The target was a YkgJ family cysteine cluster protein.

Target sequence: MNLNKEISKHIESIFEESAKTFSSYQLTKELPCLSGCGACCLSQEISASTSEMLPSAFRLLNDEGIERVEELLEELEGTPSKTCVFYHRNSEDGTKGYCMNYSTRPAVCRSFGVAAYRDKNGGKTMSICKRLKEAYPEEVKKLDPNEAPVIGDFAKQIYLLGQSSDAKLMHINEALYEALKKVWLGHTYDSSEDS

Starting nanobody, numbered sequentially along the chain: ELQLVESGGGLVQAGGSLTVSCAASGFAIGAYPMGWSRQAPGKERELVAGITFVGKPYYADTVKGRFTISRDNAKNTLYLQMNSLKPEDTAMYYCARLYPSNPDINNENNYWGQGTQVTVSG

Folding the sequences together gives this model.
């Protein structure tokens, strides 16, 4: 069945728009992320949906093969860690590192540096990385939340694409596990019919 | 409605063999990691064998080489073959559907059967 592949392609186009939007905003405000910084990826509260993780799961299958998909399924079954499975540490405290899944990161991972969120009163409030506050305090003081792109607007677009069960937010590792299951099942059963 | 129903427990002599079964309904066992836990009186529940989503078995050190977990997806049934049984294996044995991203046996999202008693004498 090609439905998950088609949803995944649509999501990738939404990811590209998200990356351009947040990246352009950071550039315009002179707030570049620090080289080699992984502080955002160390968070244990990163949420995504099953749908959002389909591009990552298909990339893994296509680029690294079914054996890699199976290894990750087993790793995710055996680990209590809530740190994203794709984060590669370059320091003992984990604040330096890189994402091994950068090209297919979900929408939330594209908005970590500088963004706005909608508060309970309907207004916009800034969400700013601690490292950027420390490195660029004067630039941060100039920010106007009404100008900033909003966390969640791109996730909402993705929410509307798929089945409602696949749109529920959960921990990013759980979302990845569910997406890998879908891709594994499609490869295992549909490829026997397609080949 | 989810159900896990264990059967096949009983009394067996030390050194003997026994197979316990777990019939699942309401979900496909091939879609979840599954396992067997046991609890003896006055002791904590321990996971003795598991099988991953892709079908790879694994075991607690105390039962390696003696116990074999398997599943039959067509019958929707999980098995535990227990060989070379010891009195220390006496316990209530529970079938489980395991929660994959937190493999703690005490995870509130695990789903357990009612259990089947295995008693090893001698």
């Amino acid at each position: 069945m090609n439905l998950n592949k088609e949803i995944s392609k649509h999501i990738e186009s939404i990811f590209e728009e998200s990356a351009k939007t947040f990246s352009s905003y950071q550039l315009t405000k002179e707030l570049p992320c620090l080289s080699g910084c992984g502080a955002c990826c160390l968070s244990q509260e990163i949420s995504a949906s099953t749908s959002e993780m389909l591009p990552s799961a298909f990339r893994l299958l296509n680029d690294e093969g079914i054996e890699r998909v199976e290894e990750l399924l087993e790793e995710l079954e055996g680990t209590p860690s809530k740190t994203c499975v794709f984060y590669h540490r370059n320091s003992e405290d984990g604040t330096k590192g890189y994402c091994m899944n950068y090209s297919t990161r979900p929408a939330v991972c594209r908005s970590f540096g500088v963004a706005a969120y909608r508060d309970k009163n309907g207004g916009k409030t800034m969400s700013i990385c601690k490292r950027l506050k420390e490195a660029y305090p004067e630039e941060v003081k100039k920010l106007d939340p009404n100008e900033a792109p909003v966390i969640g607007d791109f996730a909402k677009q993705i929410y509307l694409l798929g089945q409602s069960s696949d749109a529920k937010l959960m921990h990013i590792n759980e979302a990845l596990y569910e997406a890998l299951k879908k891709v594994w099942l499609g490869h295992t059963y549909d490829s026997s019919e397609d080949s | 409605e989810l159900q896990l129903v264990e059967s096949g427990g009983g009394l067996v002599q030390a050194g003997g063999s026994l197979t316990v079964s777990c019939a699942a309904s309401g979900f496909a066992i091939g879609a979840y990691p599954m396992g067997w836990s046991r609890q003896a009186p006055g002791k904590e529940r321990e996971l003795v064998a598991g099988i991953t989503f892709v079908g790879k078995p694994y075991y607690a050190d105390t039962v390696k080489g003696r116990f074999t977990i398997s599943r039959d997806n067509a019958k929707n049934t999980l098995y535990l073959q227990m060989n070379s049984l010891k009195p220390e294996d006496t316990a209530m044995y529970y079938c489980a559907r395991l929660y994959p991203s937190n493999p703690d046996i005490n995870n509130e999202n695990n789903y357990w059967g009612q259990g089947t008693q295995v008693t090893v004498s001698g």

All structures and outcomes here were computed rather than measured, and real binding may differ.

## Variant 1: p.Phe53Gln and p.Pro103Ala

The binder mutations p.Phe53Gln in CDR2 and p.Pro103Ala in CDR3 together gave a large predicted loss against the starting design. Phe53 had nestled among target residues Leu73, Lys181, Trp184 and Leu185, while Pro103 had rested against the target's Thr79 and Pro80. The variant could not be placed reliably on the target. A polar amide probably suited the largely hydrophobic patch around Phe53 poorly, although the two effects were not separated.

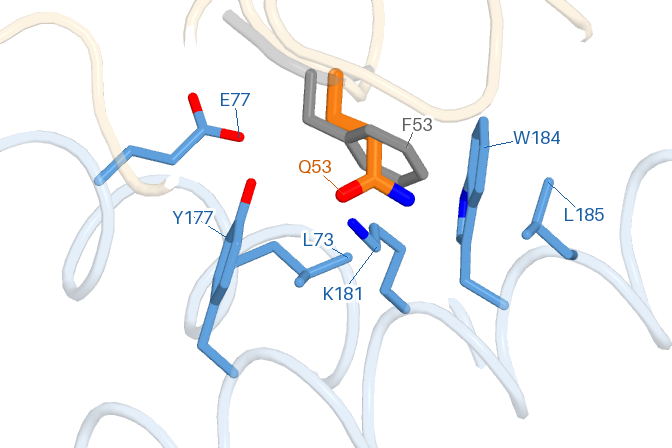
The p.Phe53Gln site, with the old side chain gray, the new one orange and target residues, including Leu73 and Trp184, blue. In every panel, a dashed line is a polar contact in that particular model; a bond that most other predictions lack is treated as absent in the text.

## Variant 2: p.Phe53Tyr and p.Pro100Arg

Combining p.Phe53Tyr with p.Pro100Arg in CDR3 was predicted to be damaging. Pro100 had lain against target Glu77 and Tyr177, and the new arrangement was uncertain. Tyrosine added a hydroxyl near hydrophobic side chains, and arginine replaced a compact ring with a long, charged chain. Either could have been responsible.

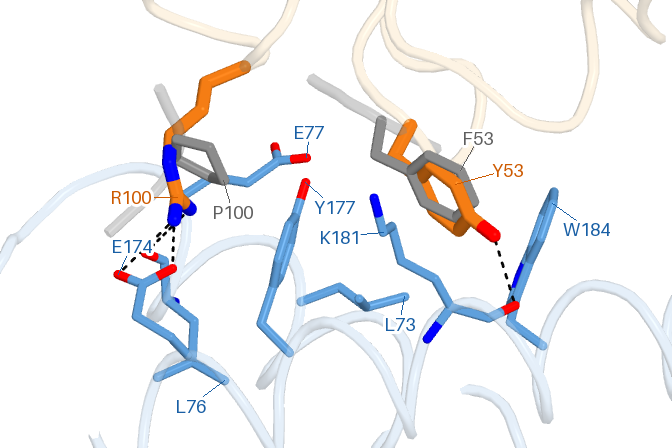
The mutations p.Phe53Tyr and p.Pro100Arg beside target Leu73, Glu77, Tyr177 and Trp184.

## Variant 3: p.Ala31Glu and p.Phe53Asn

Pairing p.Ala31Glu in CDR1 with p.Phe53Asn was predicted to be strongly deleterious. Ala31 had hydrogen-bonded to target Lys181 through its backbone. Glutamate can pair with lysine, but no dependable complex emerged to support such a contact. The loss of hydrophobic surface at binder position 53 was again a plausible cause, though Glu31 may have contributed.

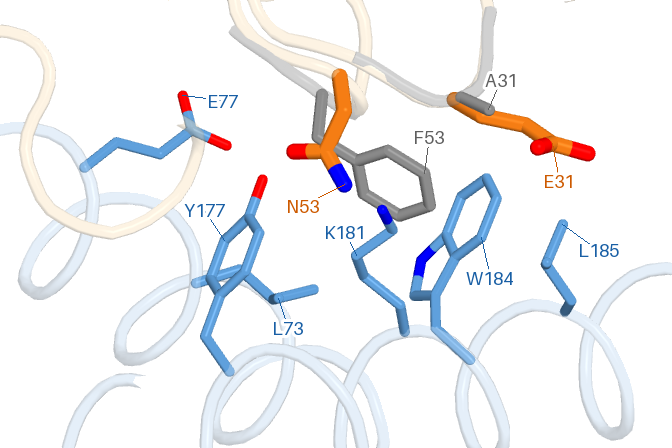
The p.Ala31Glu and p.Phe53Asn variant laid onto the earlier pose, near target Leu73, Lys181 and Trp184.

## Variant 4: p.Lys56Arg

The CDR2 mutation p.Lys56Arg brought a predicted gain, and this variant became the running best. Lys56 had formed a salt bridge with Glu74 on a target helix. Arginine kept that bridge and also lay against the glutamate, while binder Thr52 gained a hydrogen bond to it. The broad guanidinium group apparently engaged this acidic site more fully without changing the charge.

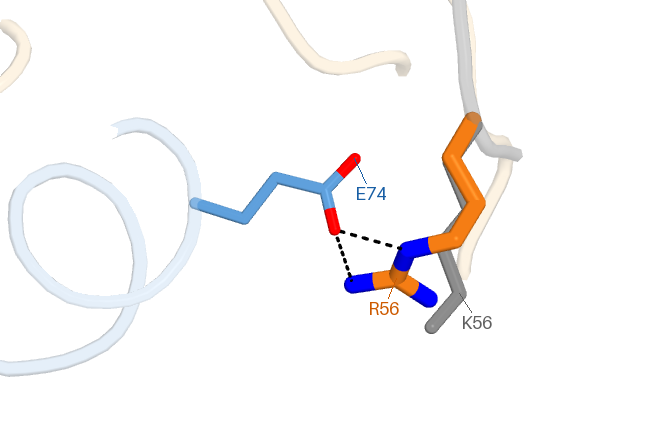
The p.Lys56Arg mutation opposite target Glu74.

## Variant 5: p.Pro33Tyr

A large predicted loss followed p.Pro33Tyr in CDR1. Proline had sat against target Glu77, whereas the tyrosine variant had no well-defined placement. The aromatic ring may have been too bulky, or the loop may have needed proline's restricted backbone.

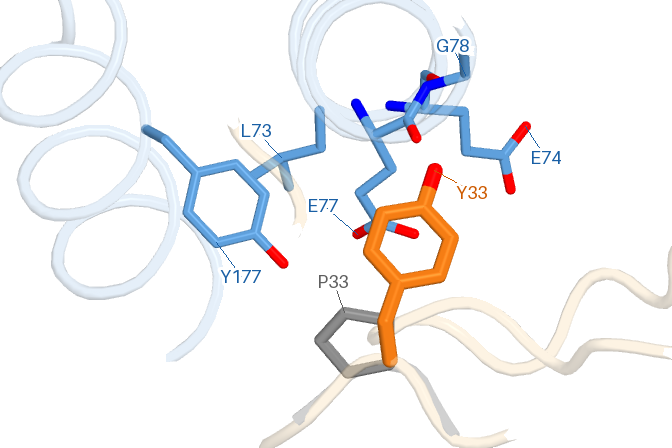
The p.Pro33Tyr variant superimposed on the earlier pose, with target Glu74, Glu77 and Gly78.

## Variant 6: p.Val54Tyr

In CDR2, p.Val54Tyr was predicted to be severely damaging. Valine had fitted among target Glu70, Glu74 and Trp184, and no trustworthy contacts could be assigned to its replacement. A space that accommodated a small branched side chain probably had little room for tyrosine.

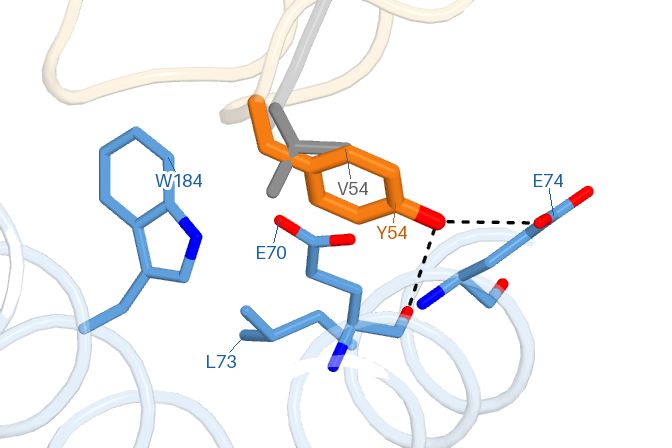
The p.Val54Tyr mutation among target Glu70, Leu73, Glu74 and Trp184.

## Variant 7: p.Pro100Gln

The mutation p.Pro100Gln was predicted to be neutral and was not carried forward. In the running best, Pro100 touched target Glu77 and Tyr177 and shared a backbone hydrogen bond with Glu77. Glutamine kept the Tyr177 contact but exchanged Glu77 for target Glu174, in what seemed a roughly even trade.

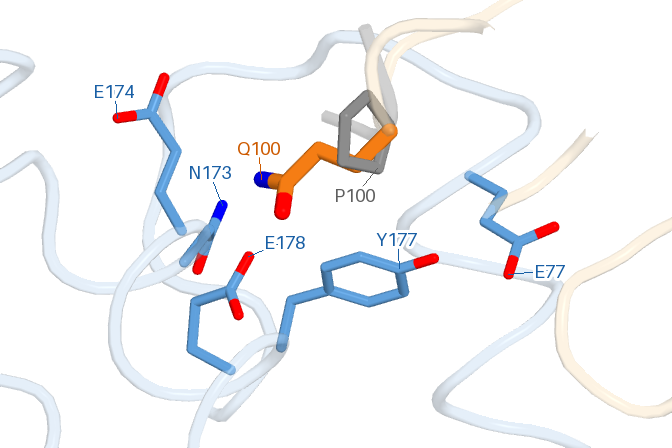
The p.Pro100Gln mutation with target Glu77, Glu174 and Tyr177.

## Variant 8: p.Arg56Tyr

Introducing p.Arg56Tyr caused a large predicted loss. An uncharged tyrosine could not reproduce arginine's salt bridge to target Glu74, and the binder's position became uncertain. This suggested that positive charge mattered here, beyond simply having a large, flat group.

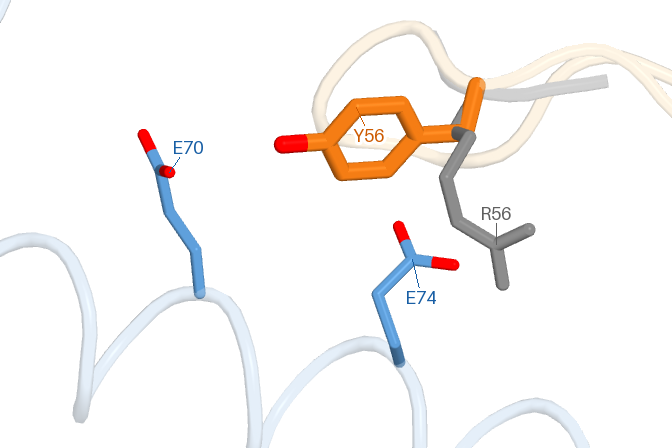
The p.Arg56Tyr mutation near target Glu70 and Glu74.

## Variant 9: p.Arg56Lys and p.Asn102Lys

Together, p.Arg56Lys and the CDR3 mutation p.Asn102Lys were predicted to be deleterious. Lys56 still touched target Glu74 and formed the salt bridge. Lys102 reached target Pro80, where asparagine had lacked a steady partner, and binder Pro103 met target Glu77. However, binder Thr52 lost its hold on Glu74, and binder Tyr99 lost its hydrogen bond to target Glu174. The result agreed with the earlier preference for Arg56 but left the separate effect of Lys102 unknown.

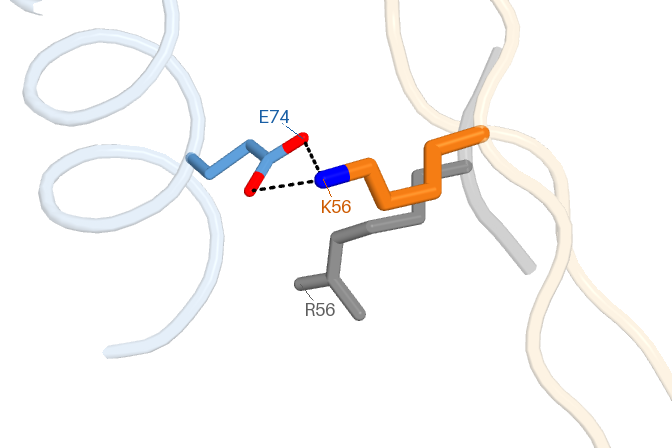
The p.Arg56Lys mutation facing target Glu74.

## Variant 10: p.Phe53Tyr and p.Tyr99Gly

The combination of p.Phe53Tyr with p.Tyr99Gly in CDR3 was predicted to be highly damaging. Glycine removed the side chain that had hydrogen-bonded to target Glu174 and may have loosened the loop, while Tyr53 added polarity near target Leu73 and Trp184. The resulting complex was too uncertain to interpret, and neither mutation could be blamed alone.

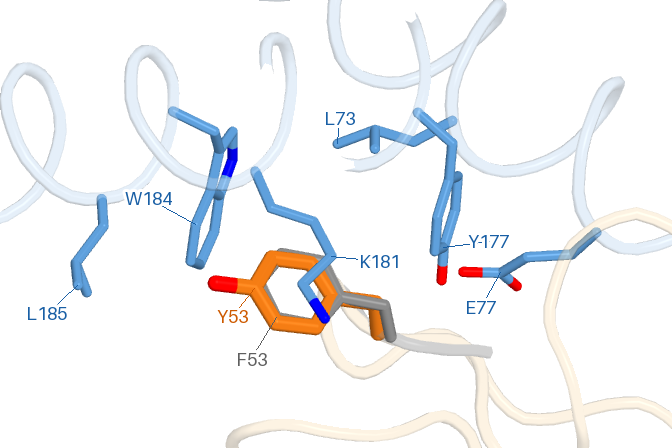
The p.Phe53Tyr site with target Leu73, Lys181, Trp184 and Leu185.

## Variant 11: p.Thr52Asn and p.Tyr99Asn

With p.Thr52Asn in CDR2 and p.Tyr99Asn, the predicted loss was large. Thr52 and Tyr99 had hydrogen-bonded to target Glu74 and Glu174, respectively, and their replacements could not be located with confidence. Asparagine can also donate hydrogen bonds, but its shape and reach may have been unsuitable at one or both sites.

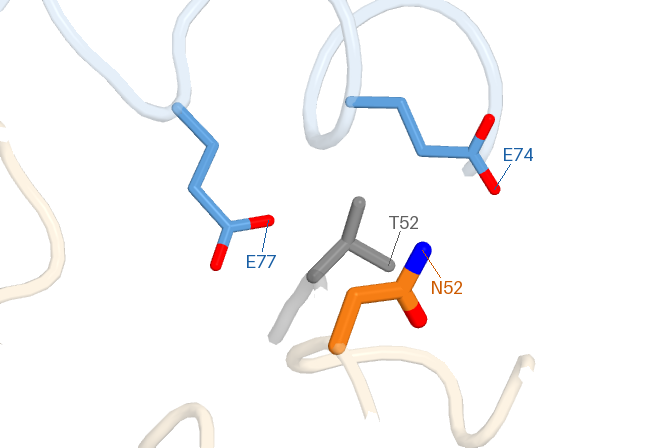
The p.Thr52Asn mutation beside target Glu74 and Glu77.

## Variant 12: p.Val54Asn

On its own, p.Val54Asn was predicted to be strongly deleterious. Valine's contacts with target Glu70, Glu74 and Trp184 gave way to an unresolved interface. Because asparagine is close to valine in size, bulk alone was an unlikely explanation. The site probably also favored a nonpolar surface against the tryptophan and the carbon stems of the glutamates.

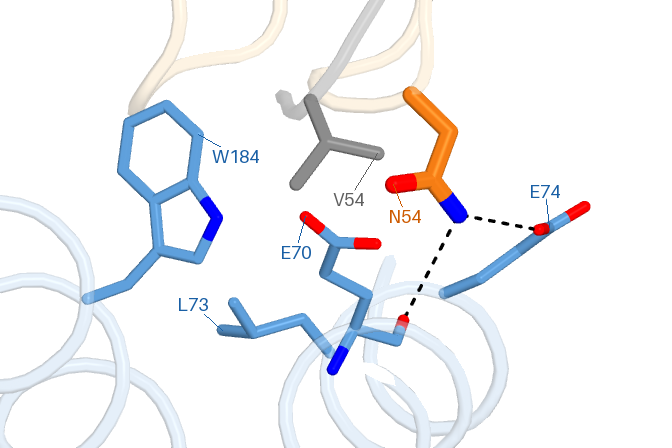
The p.Val54Asn mutation amid target Glu70, Leu73, Glu74 and Trp184.

## Variant 13: p.Phe53Leu

The mutation p.Phe53Leu was predicted to be advantageous and joined Arg56 in the running best. Leucine preserved the contacts with target Leu73, Lys181 and Trp184 and the backbone hydrogen bond to target Glu77, but no longer reached Leu185. Elsewhere, binder Tyr99 lost its hydrogen bond to target Glu174, and binder Pro103 parted from target Pro80. These losses did not explain the gain, though a smaller, still hydrophobic side chain may have fitted between the helices more easily.

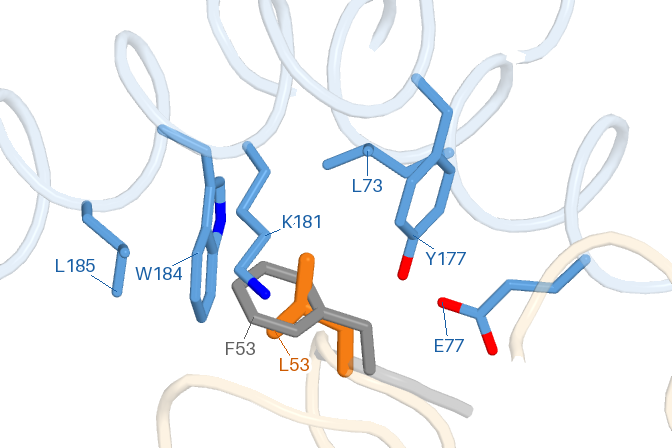
The p.Phe53Leu mutation alongside target Leu73, Lys181, Trp184 and Leu185.

## Variant 14: p.Ser101Pro and p.Pro103Gln

The CDR3 pair p.Ser101Pro and p.Pro103Gln was predicted to be beneficial, and both entered the running best. Ser101 had hydrogen-bonded to target Glu174, whereas Pro101 only grazed target Leu76, Glu77, Thr79 and Pro80. Pro103 had brushed target Glu77 and Gly78, and Gln103 found no lasting partner.

The new contacts came from neighboring binder residues. Tyr99 recovered its hydrogen bond to Glu174, Pro100 settled against Glu77, and the backbone of Asn102 hydrogen-bonded to that of Glu77. Relocating a proline may have reshaped the loop, although neither mutation was tested alone.

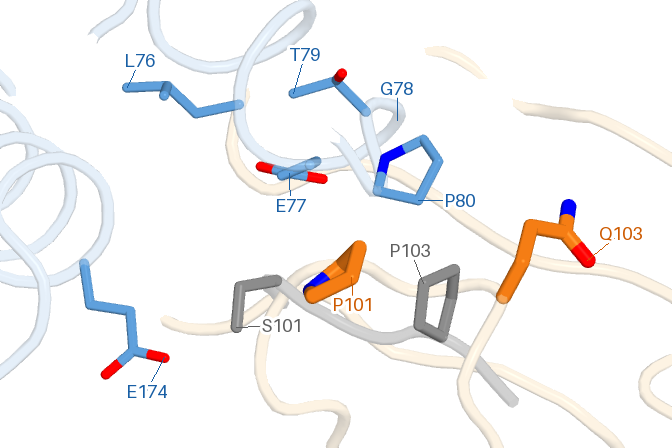
The mutations p.Ser101Pro and p.Pro103Gln near target Glu77, Thr79, Pro80 and Glu174.

## Variant 15: p.Val54Lys

For p.Val54Lys, a large loss was predicted. Although valine had touched target Glu70 and Glu74 as well as Trp184, a positive charge here yielded no credible complex. As with tyrosine and asparagine, the likely problem was the removal of a compact nonpolar group, for which nearby acidic residues did not compensate.

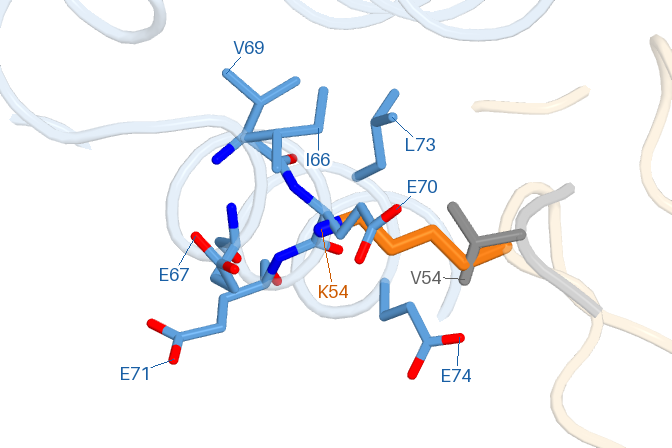
The p.Val54Lys variant overlaid on the earlier pose, with target Glu70, Leu73 and Glu74.

## The best design and the target's preferences

The best design overall was variant 14, which carried p.Phe53Leu, p.Lys56Arg, p.Ser101Pro and p.Pro103Gln. It represented a large predicted gain over the start, and its interface was modelled with moderate confidence.

Final sequence: ELQLVESGGGLVQAGGSLTVSCAASGFAIGAYPMGWSRQAPGKERELVAGITLVGRPYYADTVKGRFTISRDNAKNTLYLQMNSLKPEDTAMYYCARLYPPNQDINNENNYWGQGTQVTVSG

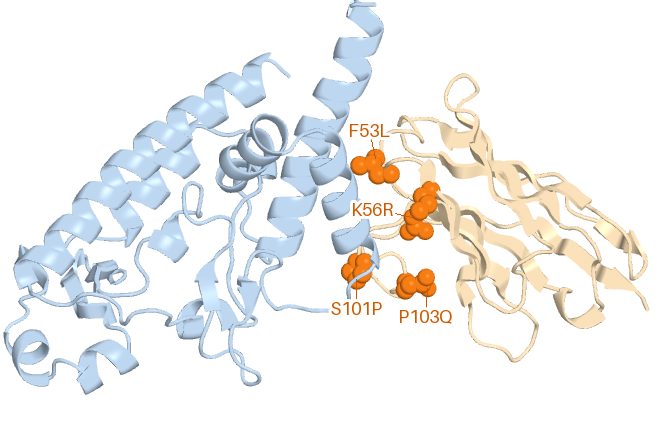
The final complex, with the target pale blue, the binder pale orange and side chains that differ from the start as orange spheres.

The predictions favored a binder whose CDR2 combined hydrophobic fit with well-placed polar groups. At position 53, leucine was preferred to phenylalanine against target Leu73, Lys181 and Trp184, and position 54 called for the small, nonpolar valine. Binder Thr52 and Arg56 supplied a hydrogen bond and a salt bridge to target Glu74.

In CDR1, the favored design retained Ala31 against target Lys181 and Leu185, and Pro33 against target Glu77. Its CDR3, carrying Pro101 and Gln103 together, presented Tyr99 to target Glu174 and Asn102 to Glu77. Position 100, beside target Tyr177, had tolerated either proline or glutamine.

The predictions argued against bulky, polar or charged residues at binder position 54 and against tyrosine at 33 or 56. On the less certain evidence of paired mutations, they also disfavored polar side chains at 53 and the replacement of Thr52 or Tyr99.